The starting design was an 89-residue minibinder that laid its fourth strand, the neighboring loops and one face of a helix against an archaeal ribonuclease P protein component 4.

Target sequence: MKRIAAKRIQRLFRLAETIAHEKLHYANRYVELARKISMKYNVRIPSHLKRCFCKHCYTYLVPGKNCRVRLRSNRFPHVTITCYTCSKIIRYPYNTPRPPKRGGLADQNPRKHVTPTRPSSNTPRRTE

Starting binder sequence: MKEIIVELKSGEKVAFRFYDDGNLEIEFMAEKFPLRMVFLPGYVHRAEKNVIRRARRAGYSKEDIEIIRRNLRRFLRWARRELKKLKNQ

Folding the sequences together gives this model.
Amino acid sequence: MKRIAAKRIQRLFRLAETIAHEKLHYANRYVELARKISMKYNVRIPSHLKRCFCKHCYTYLVPGKNCRVRLRSNRFPHVTITCYTCSKIIRYPYNTPRPPKRGGLADQNPRKHVTPTRPSSNTPRRTE
Amino acid sequence: MKEIIVELKSGEKVAFRFYDDGNLEIEFMAEKFPLRMVFLPGYVHRAEKNVIRRARRAGYSKEDIEIIRRNLRRFLRWARRELKKLKNQ
Repeated sequence: MKRIAAKRIQRLFRLAETIAHEKLHYANRYVELARKISMKYNVRIPSHLKRCFCKHCYTYLVPGKNCRVRLRSNRFPHVTITCYTCSKIIRYPYNTPRPPKRGGLADQNPRKHVTPTRPSSNTPRRTE
Repeated sequence: MKEIIVELKSGEKVAFRFYDDGNLEIEFMAEKFPLRMVFLPGYVHRAEKNVIRRARRAGYSKEDIEIIRRNLRRFLRWARRELKKLKNQ
């Protein structure tokens, strides 16, 4: 049943996108149904679809109509969404489609460290 | 659906709409920067604060903000009663 539920979620988000400019409250209903299906069948809503609604007040987001989207490239690329319904700000990283610049070492964004010097668990050393 | 359209002293209009599914919509019908806010039923109690905050940030006059506030308060009293009916069904 999870495969069918995932397809229904995808369809509901497509319907929401189609109607949102005319009838935003229907888009909210479609997203609400998708979230109920996700919880009932334990199927994750993909991140790109989760970004279609406000994580604070769950209204469907239509840039230029009920939210403002700004691209920021200060230190790293990120997106800022201001939800005009609840006035809260949402930030997330944005992966640029441009090729990386050639400056020697590519920006690998290595996840070095924060390797805490104390493991949270004592690994048993016993073998059986 | 119930709809009320409020005309401001600026000549601009603001629509309040309450739908059969319990969604509340506030539309600022400004020609240059229209704004549509839709509150889900569980968030209707936050609507007055957020609508007034947005109107202030959009630069509406004190008079127009008070016109919005008075009419919105009346509309929300009715909408909250309708939400109770929907929850009891």

Along that strand, binder L35 rested on target Y84, and binder M37 and F39 on target T85. Binder R36 and V38 met target L24, with V38 also touching target H25 and making a backbone hydrogen bond to target T59. Nearby, binder Y19 and N23 lay against target H25, and binder D21 formed a salt bridge with target R29. The binder's loop residues L40 and Y43 covered the region around target Y58, while its helix brought N50, R53 and R54 to the target stretch from Y84 to S87.

All structures and binding effects described here were computed rather than measured, and they may be mistaken. Each variant was compared with the working design, the best binder so far, which at first was the starting design.

With V to N at position 38 and R to Y at position 54, the binder was predicted to bind far less avidly. N38 kept the backbone bond to target T59 but lost target H25, and Y54 gave up target Y84. New hydrogen bonds formed, yet they apparently could not repay the lost packing, which extended to binder L40 and N50. Neither edit was kept.

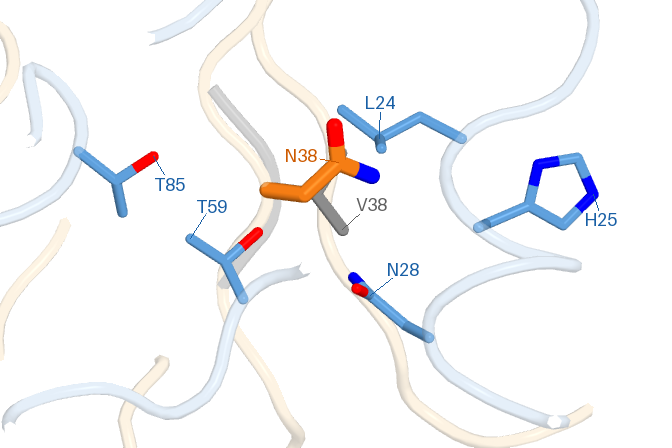
V to N at position 38 near target L24, H25 and T59, with the old side chain gray, the new one orange and target residues blue. Throughout, dashed lines are the polar contacts of just the one model drawn; the discussion ignores those that don't recur across predictions.

D to N at position 21 and R to T at position 57 made the modelled binding worse, and both were dropped. The neutral N21 exchanged the salt bridge with target R29 for a hydrogen bond to the backbone of target H25, while T57 lost a glancing contact with target S87. Removal of the charge pair was a plausible cause, though it was not tested alone.

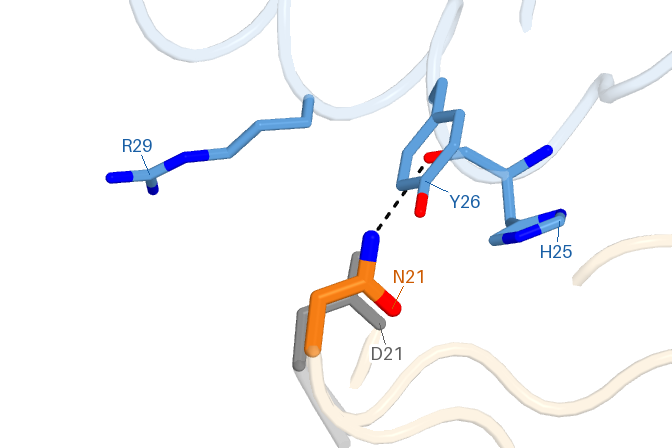
D to N at position 21, with target H25, Y26 and R29.

M to S at position 37 and F to H at position 39 yielded a binder expected to grip far less firmly than the working design. Both original side chains had lain against target T85. Their more polar replacements probably made a poorer cover for its methyl group, but the variant could not be placed reliably on the target and was discarded.

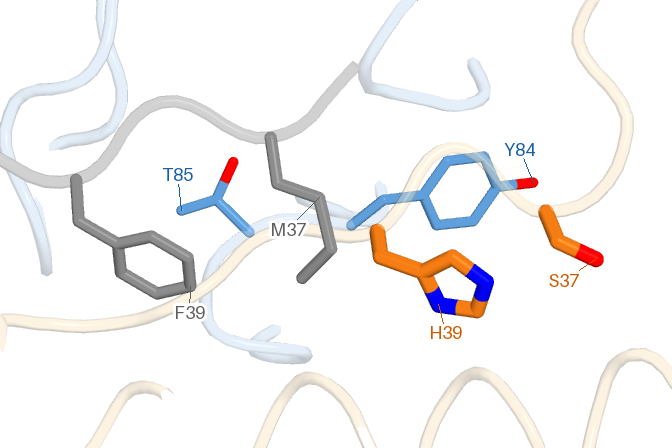
M to S at position 37 and F to H at position 39, overlaid on the earlier pose beside target Y84 and T85.

The predicted consequence of Y to F at both positions 19 and 43 was weakened binding, so the tyrosines stayed. Each edit removed only a hydroxyl group. F19 still met target H25, and F43 retained target C57 and Y58 while adding H56. These contacts did not explain the decline.

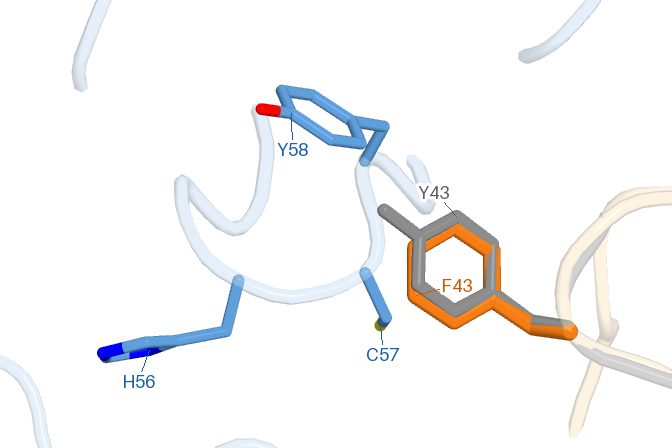
Y to F at position 43, with target H56, C57 and Y58.

Next came D to E at position 21 and V to L at position 38. The pair hurt predicted binding badly, left no dependable pose and was rejected. Both edits preserved chemical character while adding a carbon, suggesting that side-chain length or shape mattered at target R29, at target L24 and H25, or in both places.

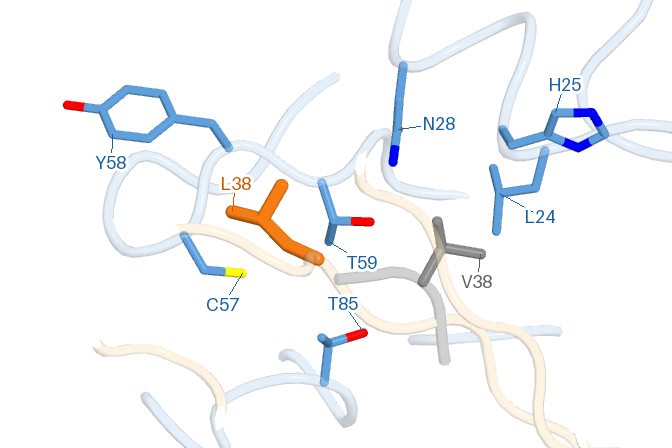
V to L at position 38, overlaid on the earlier pose near target L24, H25 and T59.

With F to I at position 39 and R to L at position 54, the binder was expected to bind much less avidly, and the edits were set aside. Its position on the target became uncertain. Isoleucine lacked the flat ring that had met target T85, and leucine lacked the reach and charge of the arginine beside target Y84. Either difference could have mattered.

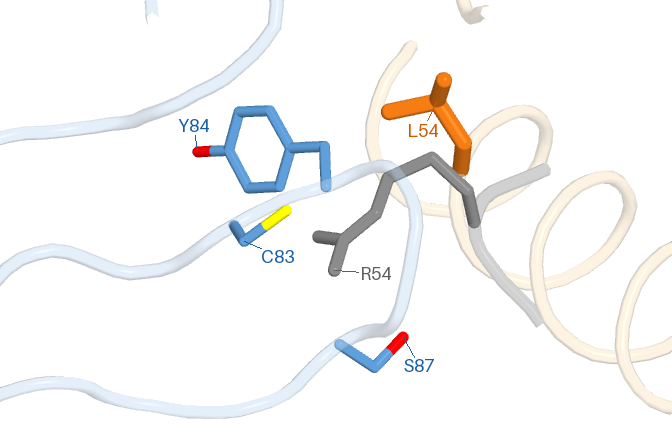
R to L at position 54, with target C83, Y84 and S87.

F to M at position 39 and N to S at position 50 made computed binding far worse and were not retained. F39 had touched target T85, and N50 both target T85 and C86. No clear arrangement emerged, but a flexible chain in place of the ring and a shorter residue on the helix may have loosened the fit around this target loop.

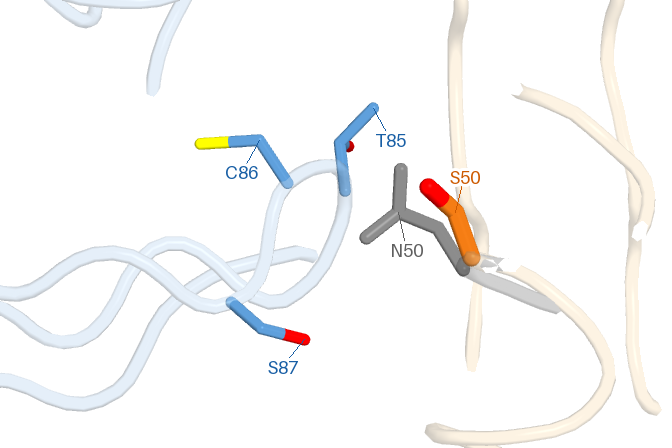
N to S at position 50, overlaid on the earlier pose beside target T85, C86 and S87.

V to Q at position 38 and R to Y at position 53 yielded a much weaker predicted grip, leaving the working design unchanged. Y53 still lay against target S87. Q38 kept target L24 but lost H25, and its backbone bond moved from target T59 to T85. As in the variant with asparagine here, binder L40 and N50 also lost packing, suggesting that a polar amide suited this site less than compact, strand-favoring valine.

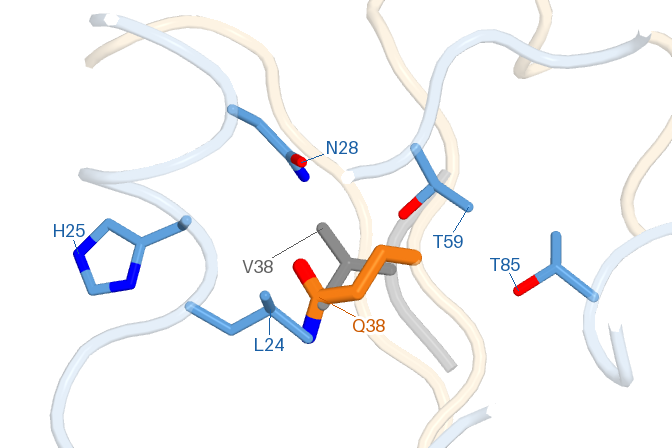
V to Q at position 38, with target L24, H25, T59 and T85.

For Y to R at position 19 and R to H at position 53, the modelled consequence was greatly weakened binding, and both were abandoned. The old residues had contacted target H25 and S87, respectively. R19 removed an aromatic partner for target H25 and may have brought positive charge near target R29, although there was no trustworthy pose to confirm this.

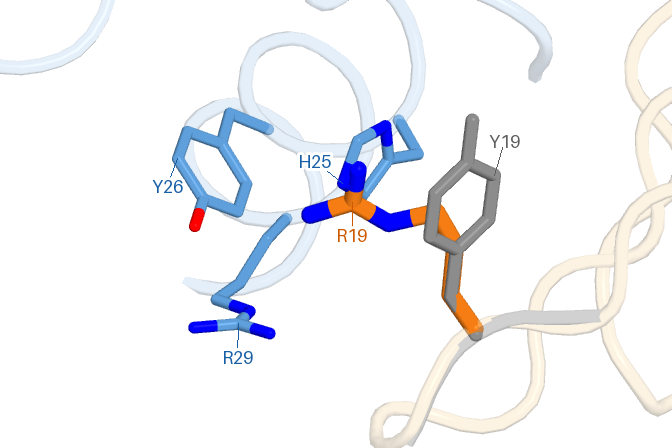
Y to R at position 19, overlaid on the earlier pose near target H25, Y26 and R29.

Another variant combined L to V at position 35 with M to F at position 37. It sharply reduced predicted binding and was dropped. V35 still touched target Y84, and F37 reached both target Y84 and T85. Elsewhere, binder N50 gained a hydrogen bond to the backbone of target T85, and binder R53 left target S87. These modest shifts did not account for so large a loss.

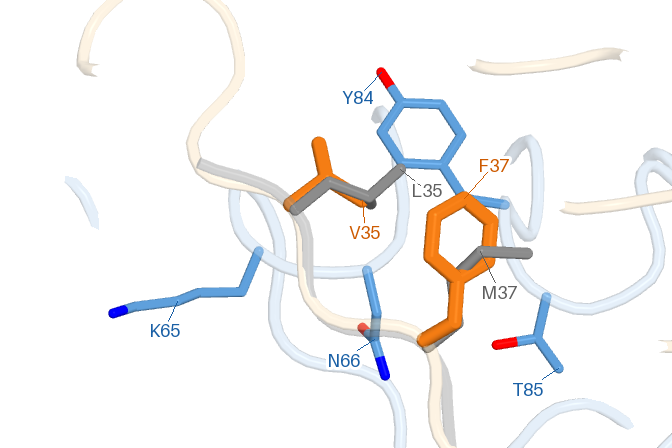
L to V at position 35 and M to F at position 37, with target K65, N66, Y84 and T85.

With N to D at position 23 and L to M at position 40, the binder was computed to bind far less avidly. D23 introduced a charge where a neutral amide had met target H25, and M40 replaced the branched side chain that had fitted against target N28, Y58 and T59. Either might have disturbed the fit, but the new contacts could not be established, and neither edit was carried forward.

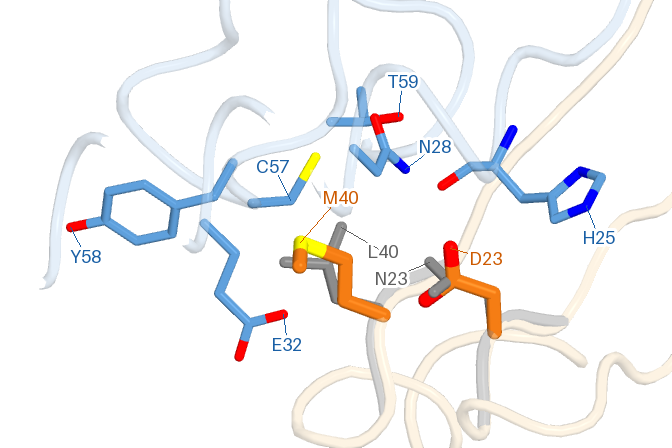
N to D at position 23 and L to M at position 40, overlaid on the earlier pose near target H25, N28, Y58 and T59.

R to L at position 53 and A to L at position 58 made predicted binding better, and this variant became the working design. L53 only grazed target S87, where arginine had rested, and position 58 had no lasting target contact before or after. Binder R54 gained a hydrogen bond to the backbone of target Y84, while binder L40 lost target T59. The benefit may have been indirect, through the seating of the helix, and could not be assigned to either leucine alone.

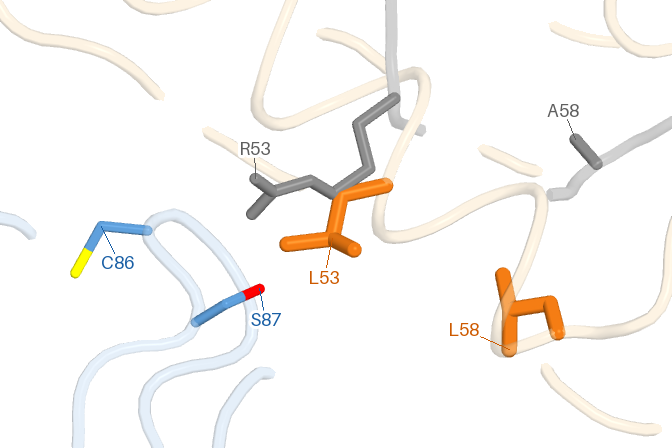
R to L at position 53 and A to L at position 58, with target C86 and S87.

R to I at position 36 and F to Y at position 39 yielded a binder predicted to grip far less firmly than the new working design. There, R36 had touched target L24 and hydrogen-bonded to the backbone of target A20, H21 and E22. An isoleucine side chain could form no such bonds, and Y39 added a hydroxyl that may have fitted poorly near target T85. The variant had no convincing placement and was discarded.

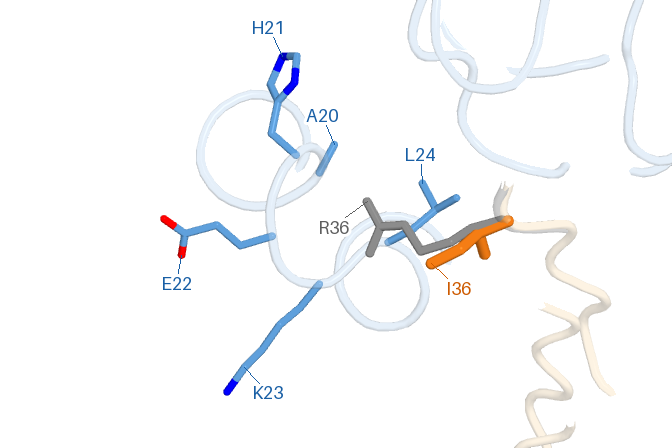
R to I at position 36, overlaid on the earlier pose beside target A20, H21, E22 and L24.

The computed consequence of Y to F at position 19 and L to A at position 53 was strengthened binding, and both edits entered the working design. F19 kept its ring against target H25, while A53 made no persistent contact. Binder N23 gained a hydrogen bond to target N28, binder R36 paired its backbone with that of target K65, and binder M37 reached target Y84. These gains apparently outweighed some packing lost by binder L35, V38 and N50. The small alanine may have let the interface settle differently.

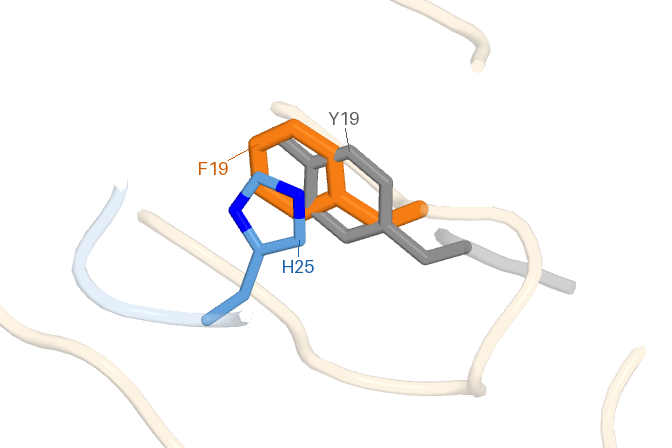
Y to F at position 19, with target H25.

Then came F to Y at position 19 and D to E at position 20. They left predicted binding about the same, so the working design kept F19 and D20. Either ring lay against target H25, and neither acid engaged the target steadily. The hydroxyl at position 19 thus seemed to matter little, pointing tentatively to A53 in the preceding gain and to F43 in the earlier loss.

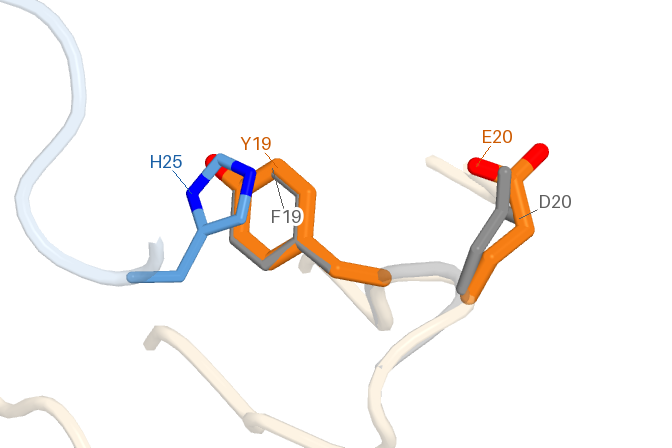
F to Y at position 19 and D to E at position 20, with target H25.

With M to L at position 37 and F to V at position 39, the binder was expected to bind much less avidly and was passed over. The original pair had covered target Y84 and T85. Although both replacements were nonpolar, no reliable complex emerged, suggesting that this patch required a particular size and shape as well as hydrophobicity.

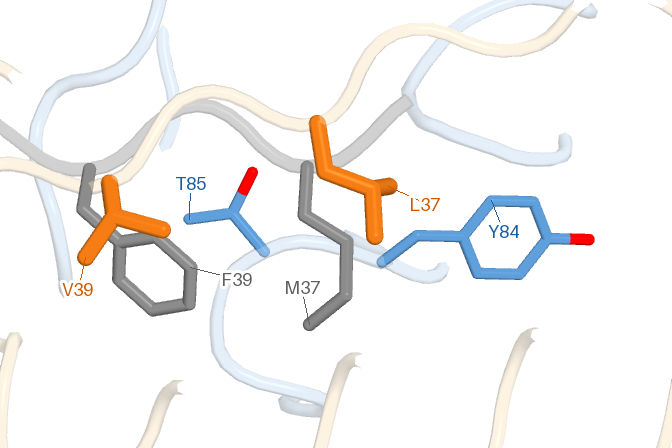
M to L at position 37 and F to V at position 39, with target Y84 and T85.

R to N at position 36 and R to Y at position 57 made modelled binding far worse, and the arginines were retained. The binder adopted a different pose, in which N36 lost the backbone bond to target K65 and merely brushed target L71 and V79, while Y57 lay against target H21 and E22. This arrangement appeared to be a poor substitute, though which edit prompted it was unclear.

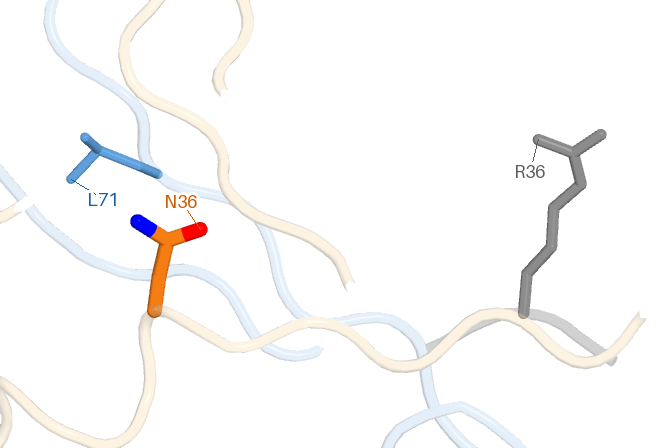
R to N at position 36, with target L71.

D to H at position 21 and R to F at position 54 yielded a far looser predicted grip, and both were rejected. D21 had rested against target R29, while R54 had lain along target Y84 and hydrogen-bonded to target S87. Losing a complementary charge and a hydrogen-bond donor could explain the result, although the variant's pose remained unresolved.

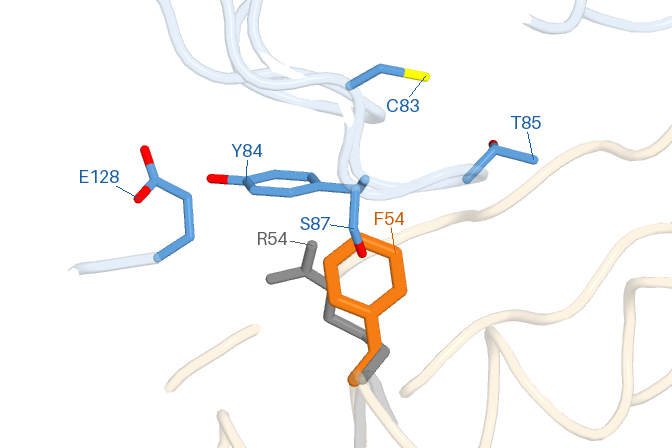
R to F at position 54, overlaid on the earlier pose near target C83, Y84, T85 and S87.

For L to G at position 35 and R to I at position 36, the predicted consequence was greatly weakened binding, and neither was adopted. I36 preserved the backbone bond to target K65, but G35 lost target Y84, and binder R54 lost its hydrogen bond to target S87. Glycine offered no side chain for packing and may also have made the strand more flexible, though its effect was not separated from that of I36.

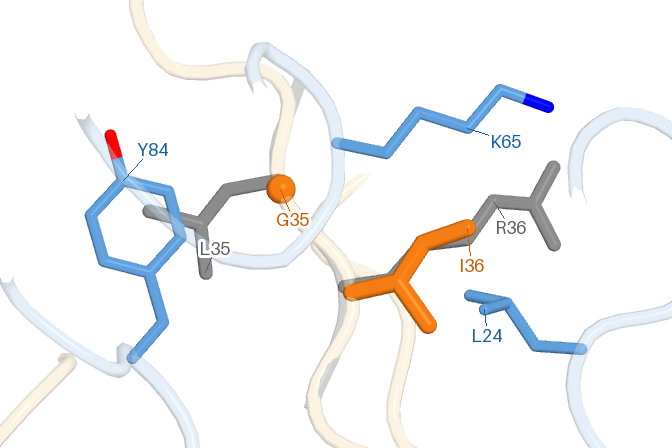
L to G at position 35 and R to I at position 36, with target L24, K65 and Y84.

The best design overall differed from the start by Y to F at position 19, R to A at position 53 and A to L at position 58. It was predicted to bind far better than the starting design, with a confidently modelled interface.

Final binder sequence: MKEIIVELKSGEKVAFRFFDDGNLEIEFMAEKFPLRMVFLPGYVHRAEKNVIARARRLGYSKEDIEIIRRNLRRFLRWARRELKKLKNQ

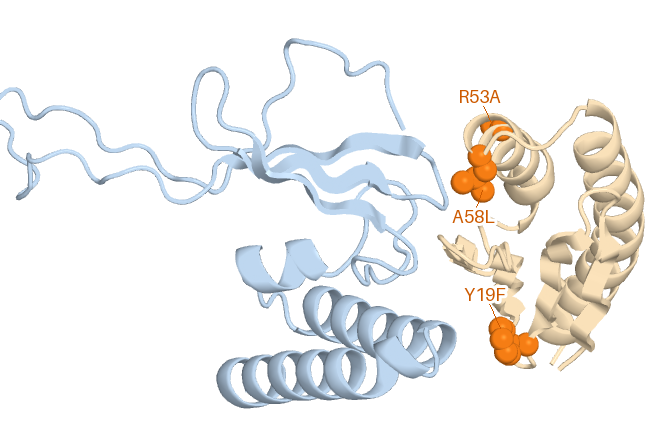
The whole final complex, with the target pale blue, the binder pale orange and side chains that differ from the start as orange spheres.

The predictions favored a binder strand held by backbone hydrogen bonds to target T59, K65 and T85 and carrying closely fitted nonpolar side chains: L35 and M37 against target Y84, M37 and F39 against target T85, and V38 against target L24. Around this core they favored an aromatic ring at position 19 for target H25, aspartate at 21 near target R29, a neutral amide at 23 for target N28, and arginine at 36. Binder L40 and Y43 covered target Y58, while binder N50 and R54 supplied hydrogen bonds to target T85 and S87.

Because the edits came in pairs, these individual preferences remained inferences. The changes to avoid, by prediction, were polar amides at binder position 38, glycine in the strand, loss of R36 or R54, and even conservative replacements of M37 or F39. The computed gains came with that core left intact and the helix edited at the margin of the interface, ending with a small residue at position 53 and leucine at 58.